Nanobody design against a LysR family transcriptional regulator from Vibrio anguillarum

Target sequence: MNLRSIDLNLLTILEKLLIHKHISQAAQVLNMSQPAVSRALMRLREQFGDPLLVKVKNEYRLTVKGERLYSELEISLNTIRHMLVDDEFDPQQYSGVFTIGAWDFEMMM

Starting nanobody, numbered sequentially along the chain: EVQLVESGGGLVQAGGSLRLSCAASGFTISNFFVTWYRQAPGKEREWVAAISTNDVKYYADSVKGRFTISRDNSKNTVYLQMNSLKPEDTAVYYCNVEGVDGSGYYVDYWGQGTQVTVSS

Structure prediction before any mutation:
Amino acid sequence: MNLRSIDLNLLTILEKLLIHKHISQAAQVLNMSQPAVSRALMRLREQFGDPLLVKVKNEYRLTVKGERLYSELEISLNTIRHMLVDDEFDPQQYSGVFTIGAWDFEMMM
Amino acid sequence: EVQLVESGGGLVQAGGSLRLSCAASGFTISNFFVTWYRQAPGKEREWVAAISTNDVKYYADSVKGRFTISRDNSKNTVYLQMNSLKPEDTAVYYCNVEGVDGSGYYVDYWGQGTQVTVSS
Repeated sequence: MNLRSIDLNLLTILEKLLIHKHISQAAQVLNMSQPAVSRALMRLREQFGDPLLVKVKNEYRLTVKGERLYSELEISLNTIRHMLVDDEFDPQQYSGVFTIGAWDFEMMM
Repeated sequence: EVQLVESGGGLVQAGGSLRLSCAASGFTISNFFVTWYRQAPGKEREWVAAISTNDVKYYADSVKGRFTISRDNSKNTVYLQMNSLKPEDTAVYYCNVEGVDGSGYYVDYWGQGTQVTVSS
């Protein structure tokens, strides 16, 4: 399997399926319909040649191959997210108090 | 209206064979991802074998080489051929169907299960 044959957008869907272990919850987080998430899972299964997720007690659990892929996927997606997003400015940390004393005291709290 | 019925379970000696059937009514089973699961008493339910809409077949490591999943579209039925049975294969076997129906809704159907008992 080569990188060109993989739909990389499907990997973010797989991540949410593994985190939430429910199609409905993954769909809600991804702002997708449940049928769309189900179809994405079917494509992931075909691309990797493995069920990846199977149901136990109304939750998905990883197959052995699914576990291996998820651990590698978590690292890879985090790297991509870092590439795509500069360090975010957090305006709450800079509450608009800019006198020297007040700034230092607020930052230490 | 929609129904999955497993059959073919029974008592068999170790080393023997059984063929399980998962017959669908009210929908076309070949349009869905079909998985056989099993659950032994006091154990968690576990997957055994699956077949995709494109006839791609999957097996858990514990059953590879012994079990074969197949589909007969003319009978709207998925089969699990179980050979070289072992006492640890003793369980209730369930058929599960998942996918998107003709109306565009996600569905997840289960049968009632069929008991397989393998004696030593």

Every structure and every statement about binding here comes from computation, and none from experiment.

Step 1. E98W with V100A, both in CDR3, was predicted to weaken binding sharply relative to the starting design. Binder E98 had formed a salt bridge with target R45 and packed against M42, while V100 rested on target P35. Tryptophan removed the charge and added bulk, and alanine offered less surface. The variant could not be placed with confidence, so its contacts were unknown.

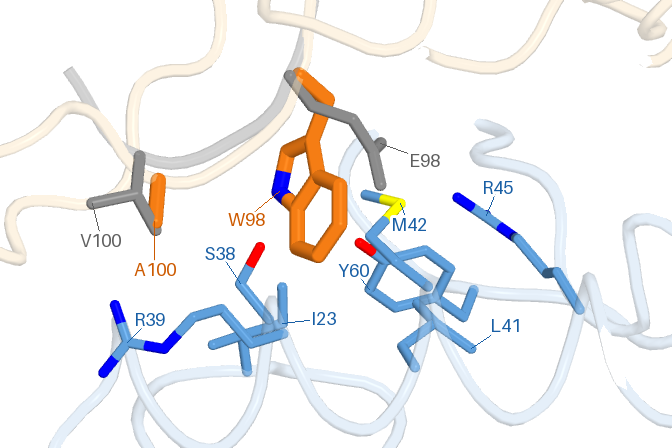
E98W and V100A laid onto the earlier pose near target S38, M42 and R45, with old side chains gray, new ones orange and target residues blue. Here and below, any dashes link polar atoms that lie close in one sampled model; the text counts only contacts that most of the models share.

Step 2. E98P with V100I was also predicted to bind far worse, and gave no reliable pose. Valine to isoleucine is a modest change, so proline was the likelier cause: it cannot pair with target R45, and it restricts the backbone at the base of CDR3.

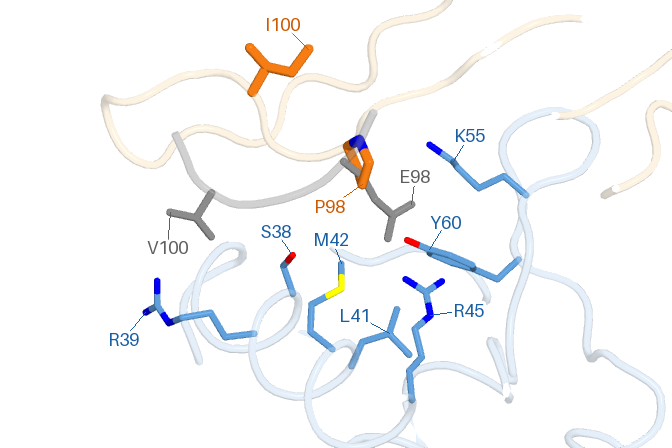
E98P and V100I laid onto the earlier pose, with target R39, M42 and R45.

Step 3. F33Y in CDR1 with Y106M in CDR3 was predicted to be neutral, and the starting design remained the running best. Tyrosine lay against target M42 and R45 just as phenylalanine had. Methionine reached the same target residues as Y106 (I23, Q34, P35 and S38), suggesting that this patch could accept a long nonpolar side chain in place of a ring.

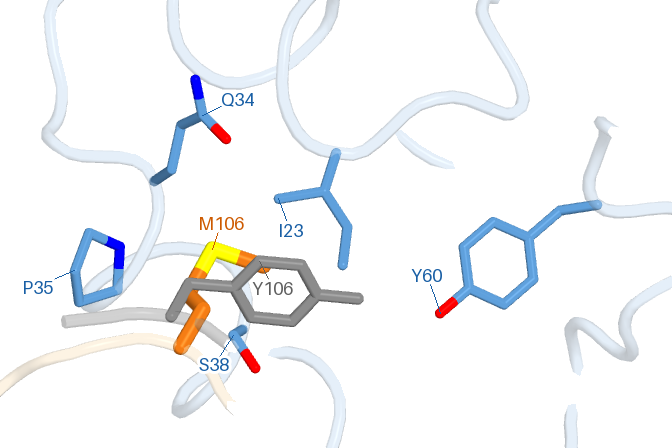
Y106M beside target I23, Q34, P35 and S38.

Step 4. The pair E98M and Y106A was expected to hurt badly. No dependable pose emerged. Methionine could plausibly pack against target M42 but had no charge for R45, and alanine was probably too short to cover the patch around target I23. Either loss could have been responsible.

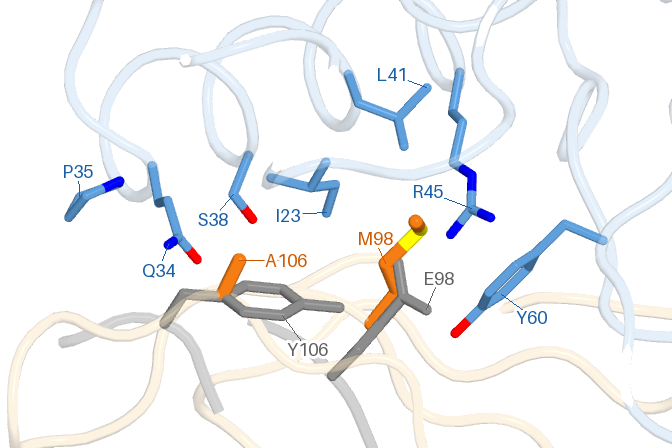
E98M and Y106A with target I23, P35, S38 and R45.

Step 5. Combining N54S in CDR2 with E98T and G104L in CDR3 was predicted to be strongly deleterious, and left the pose uncertain. Binder N54 had hydrogen-bonded to target E46, and G104 had only grazed P35. The three changes could not be separated, but every variant so far that lacked the acid at 98 had fared badly, which pointed to the R45 salt bridge.

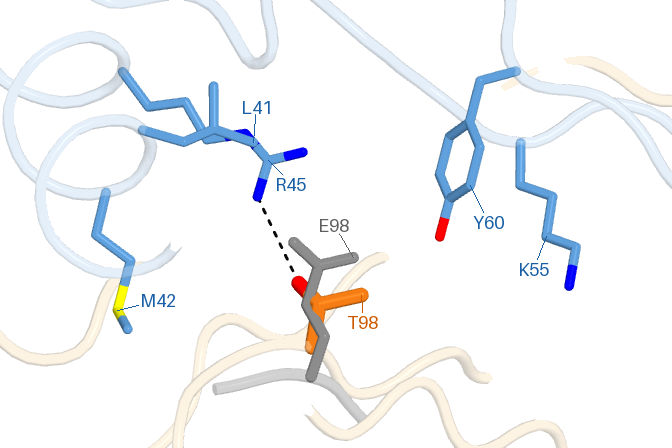
E98T near target M42, R45 and Y60.

Step 6. N54K with Y58R, both in CDR2, was predicted to weaken binding greatly. The ring of binder Y58 had lain across the target loop formed by G49, D50 and P51. Two new positive charges might seem a good match for target E46 and D50, yet no credible pose was found. Losing the ring, or bringing an arginine close to target R45, may have outweighed any attraction.

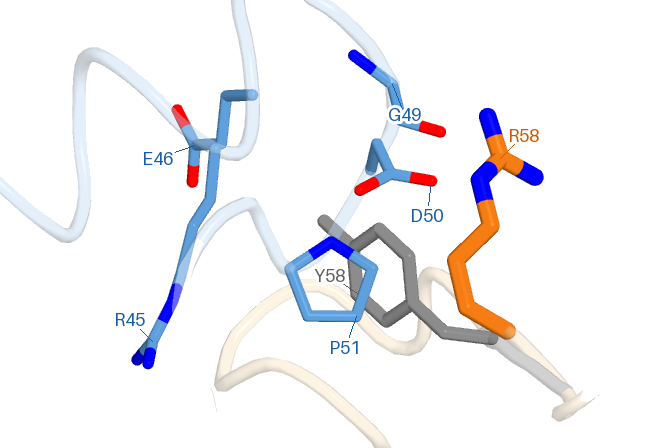
Y58R laid onto the earlier pose, with target R45, G49, D50 and P51.

Step 7. The CDR3 changes E98L, G104F and D108E were together predicted to bind much worse, again without a trustworthy pose. Binder D108 had made a salt bridge with target K55, and glutamate kept that charge on a longer arm. Leucine gave up the charge facing target R45, while phenylalanine replaced a flexible glycine with a bulky ring. The result fitted a need for E98 without isolating it.

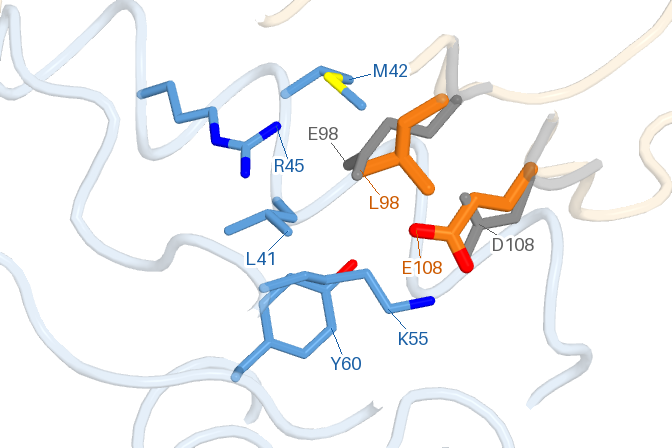
E98L and D108E laid onto the earlier pose, with target M42, R45 and K55.

Step 8. F33Y with N54R was expected neither to help nor to hurt, and was not kept. Y33 again preserved the packing on target M42 and R45. Arginine lay against target E46 and replaced the hydrogen bond with a salt bridge, perhaps gaining little because exposed ion pairs compete with water. Since a positive charge was tolerated here, Y58R became the stronger suspect in step 6.

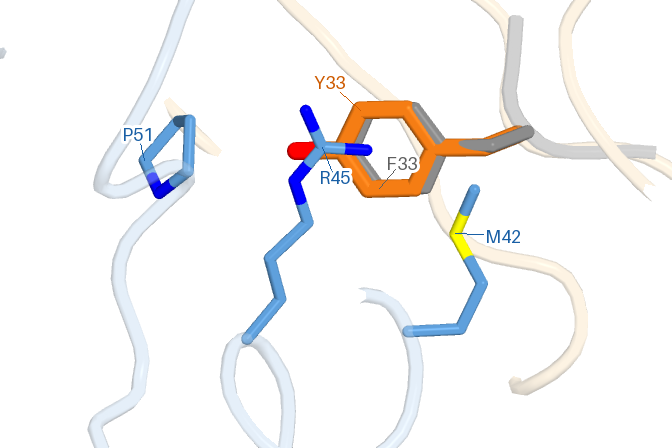
F33Y beside target M42, R45 and P51.

Step 9. N54S with Y58F was predicted to strengthen binding, and this variant became the running best. Serine kept the hydrogen bond to target E46, and nearby binder S52 gained its own hydrogen bond and packing with that glutamate. F58 still covered target G49, D50 and P51 and now also reached R45, so the tyrosine hydroxyl appeared dispensable. Binder Y106 lost contact with target Q34. CDR2 may have settled more closely against the helix, though neither change could take the credit alone.

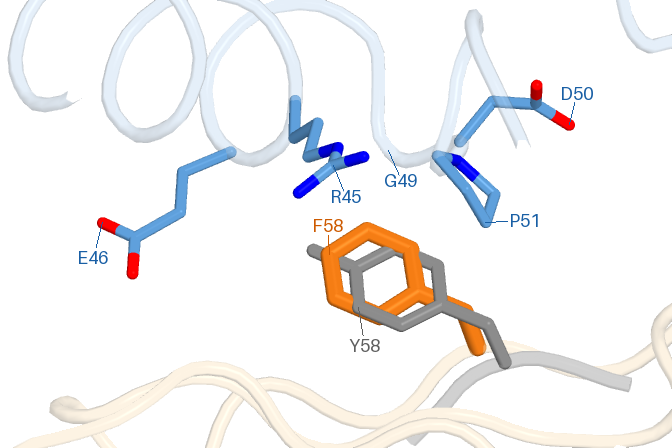
Y58F with target R45, E46, G49, D50 and P51.

Step 10. F33Y, with S52M and V56I in CDR2, was predicted to be beneficial, and all three were carried forward into a new running best. Where binder S52 had touched only target E46, methionine extended across M42, R45 and E46. Binder I56 packed on E46 as valine had, and Y33 kept the contacts of F33. The hydrogen bonds from both 52 and 54 to E46 disappeared. Broader packing by M52 was a plausible source of the gain, since even arginine and glutamate offer nonpolar carbons along their stems.

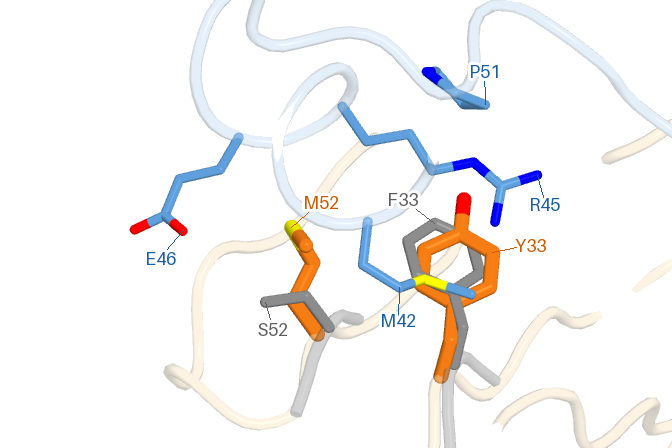
F33Y and S52M against target M42, R45, E46 and P51.

Step 11. Y33R with M52F was predicted to bind far worse than the new running best. Both original residues had packed on target M42 and R45, and the variant had no convincing pose. Arginine may have been repelled by R45, or a rigid phenylalanine may not have fitted where methionine could bend.

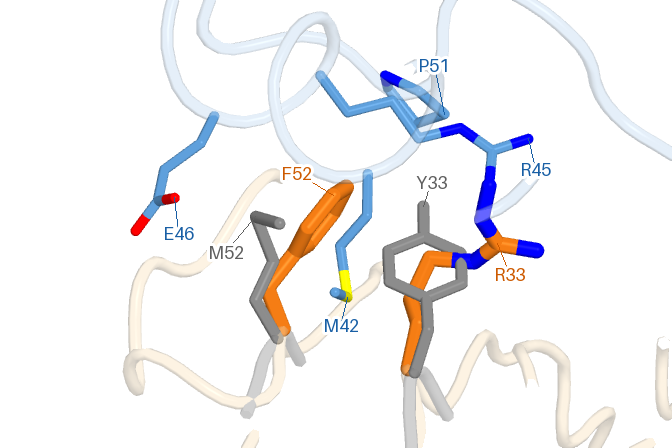
Y33R and M52F near target M42, R45 and E46.

Step 12. Y33F, S54K and the CDR3 change G99V were expected to hurt considerably. K54 turned a marginal contact with target E46 into a salt bridge, but F33 traded target M42 for P51. Binder M52 lost R45 and E46, and E98 lost M42. G99 had brushed target S38, whereas valine made no consistent contact. Packing along the target helix had thinned, possibly because a branched residue at 99 reshaped CDR3.

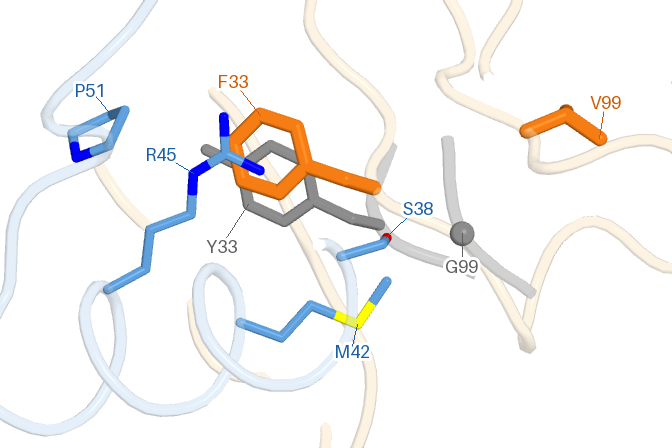
Y33F and G99V with target S38, M42, R45 and P51.

Step 13. M52L, V100L and Y105F were jointly predicted to weaken binding. L52 retained only target E46, giving up M42 and R45. In CDR3, L100 touched target P35 and R39 just as valine did in the running best, and F105 lost the faint contact that tyrosine had with P35. The clearest loss was at 52, where the shorter, branched leucine seemed unable to match the reach of methionine.

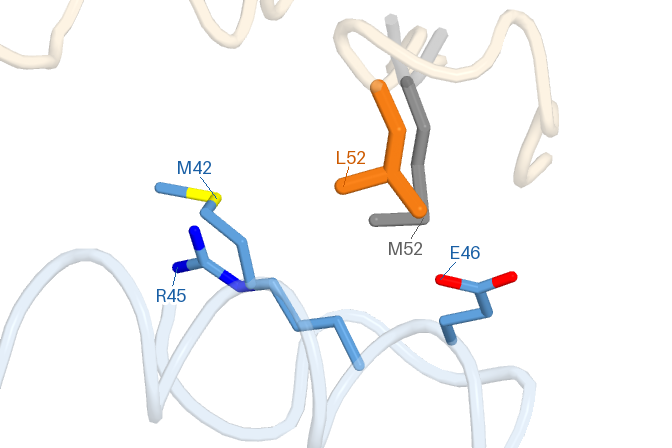
M52L beside target M42, R45 and E46.

Step 14. I56V with Y105D was predicted to leave binding about the same, so the running best stood. The smaller binder V56 only skimmed target E46, while S54 regained its hydrogen bond to that residue, which may have compensated. Aspartate at 105 stayed at the fringe of target P35 as tyrosine had, suggesting that this position contributed little.

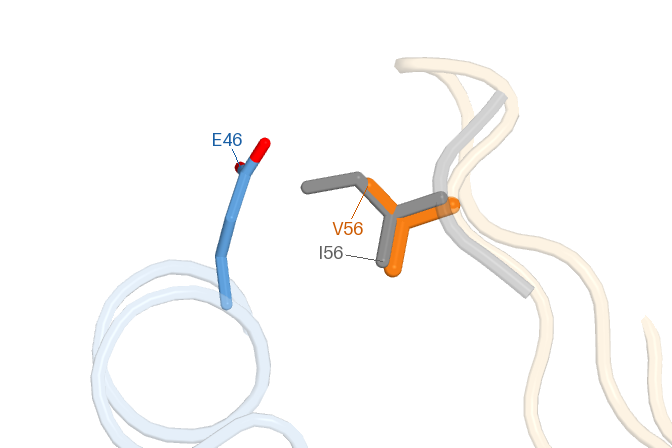
I56V next to target E46.

Step 15. N31L in CDR1 with M52S was predicted to be highly deleterious. Neither residue at 31 made lasting contact with the target. Serine at 52 recovered a hydrogen bond to target E46 but gave up methionine's packing across M42, R45 and E46. This supported the idea that coverage mattered more here than one polar bond, although an indirect effect of L31 could not be excluded.

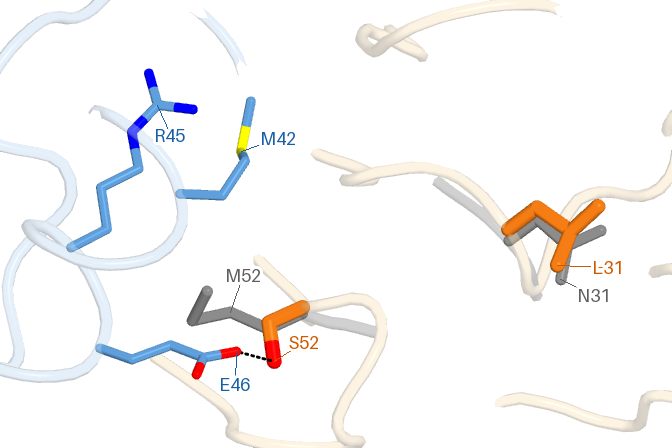
N31L and M52S, with target M42, R45 and E46.

Step 16. Y33F with S54K was predicted to be neutral and was not adopted. F33 packed on target M42, R45 and P51, and K54 lay against E46 and formed a salt bridge with it. Binder M52 lost R45 and E46, perhaps offset by those gains, and E98 exchanged target M42 for Y60. The step 12 variant differed only by G99V, so that change accounted for its large predicted drop. The contacts lost by M52 and E98 were common to both and did not explain the gap, leaving backbone strain as one possibility.

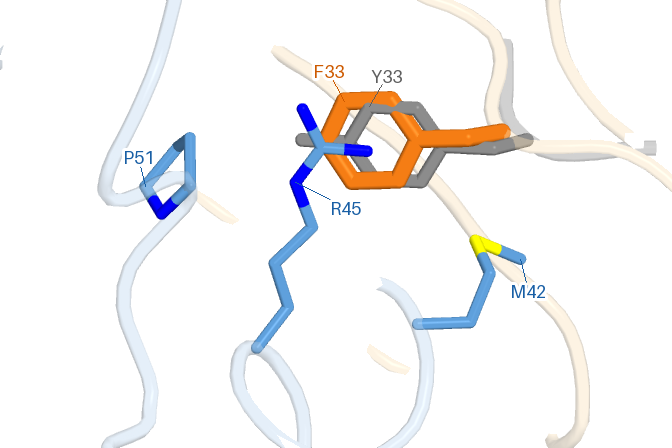
Y33F with target M42, R45 and P51.

Step 17. G99L, V100P and Y106F, all in CDR3, were predicted to weaken binding severely, and no pose could be assigned with confidence. Binder V100 had packed on target P35 and R39, and Y106 on I23, Q34 and S38. Phenylalanine kept the ring, whereas replacing glycine and introducing proline both restricted the backbone. A distorted loop would fit the earlier result with G99V, though the individual effects were unresolved.

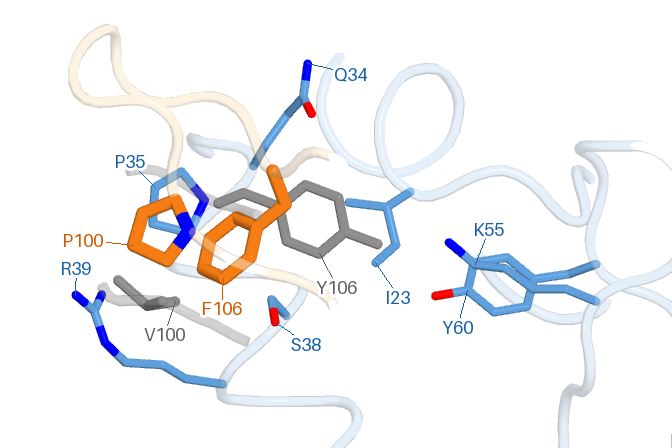
V100P and Y106F laid onto the earlier pose, with target I23, Q34, P35, S38 and R39.

The best design overall came from step 10 and carried F33Y, S52M, N54S, V56I and Y58F. It was predicted to bind far better than the starting nanobody, with moderate confidence in the modelled interface.

Final sequence: EVQLVESGGGLVQAGGSLRLSCAASGFTISNFYVTWYRQAPGKEREWVAAIMTSDIKFYADSVKGRFTISRDNSKNTVYLQMNSLKPEDTAVYYCNVEGVDGSGYYVDYWGQGTQVTVSS

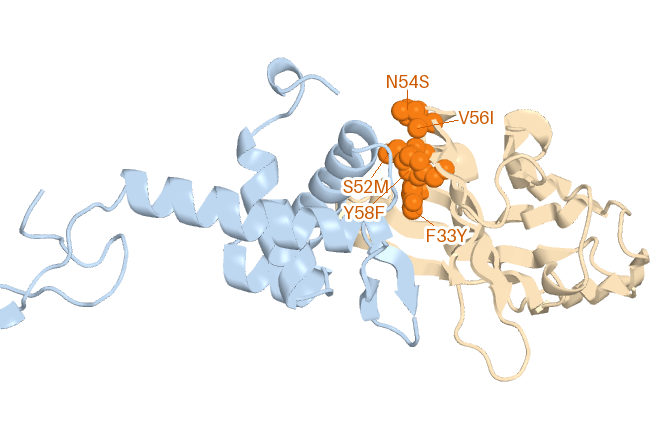
The whole final complex, with the target pale blue, the binder pale orange and the side chains that differ from the start as orange spheres.

For this target, the predictions favored close packing over the helix bearing M42, R45 and E46, together with an acid facing R45. On the binder, that meant a long, flexible methionine at 52, phenylalanine or tyrosine at 33, and glutamate at 98, which also hydrogen-bonded to target Y60 in the final model. They favored a ring at 58 over the target's G49 to P51 loop, glycine at 99, and nonpolar surface at 100 and 106 for the region around target P35 and S38. Binder positions 54, 56 and 105 looked more permissive.

The rest of the modelled interface lay mainly on the target's strands. Binder D108 paired with target K55, which also met framework Y37 and W110. Framework E44 paired with target R61, and W47 covered target P51 and V54. These framework residues were never varied, so their preferences remained untested.

The predictions argued against replacing G99, removing the acid at 98, putting serine, leucine or phenylalanine in place of M52, and placing arginine at 33 or 58. Only the warning about G99 rested on an isolated change, with the others inferred from combinations. An extra salt bridge from binder position 54 to target E46 brought no predicted gain in any variant that formed it.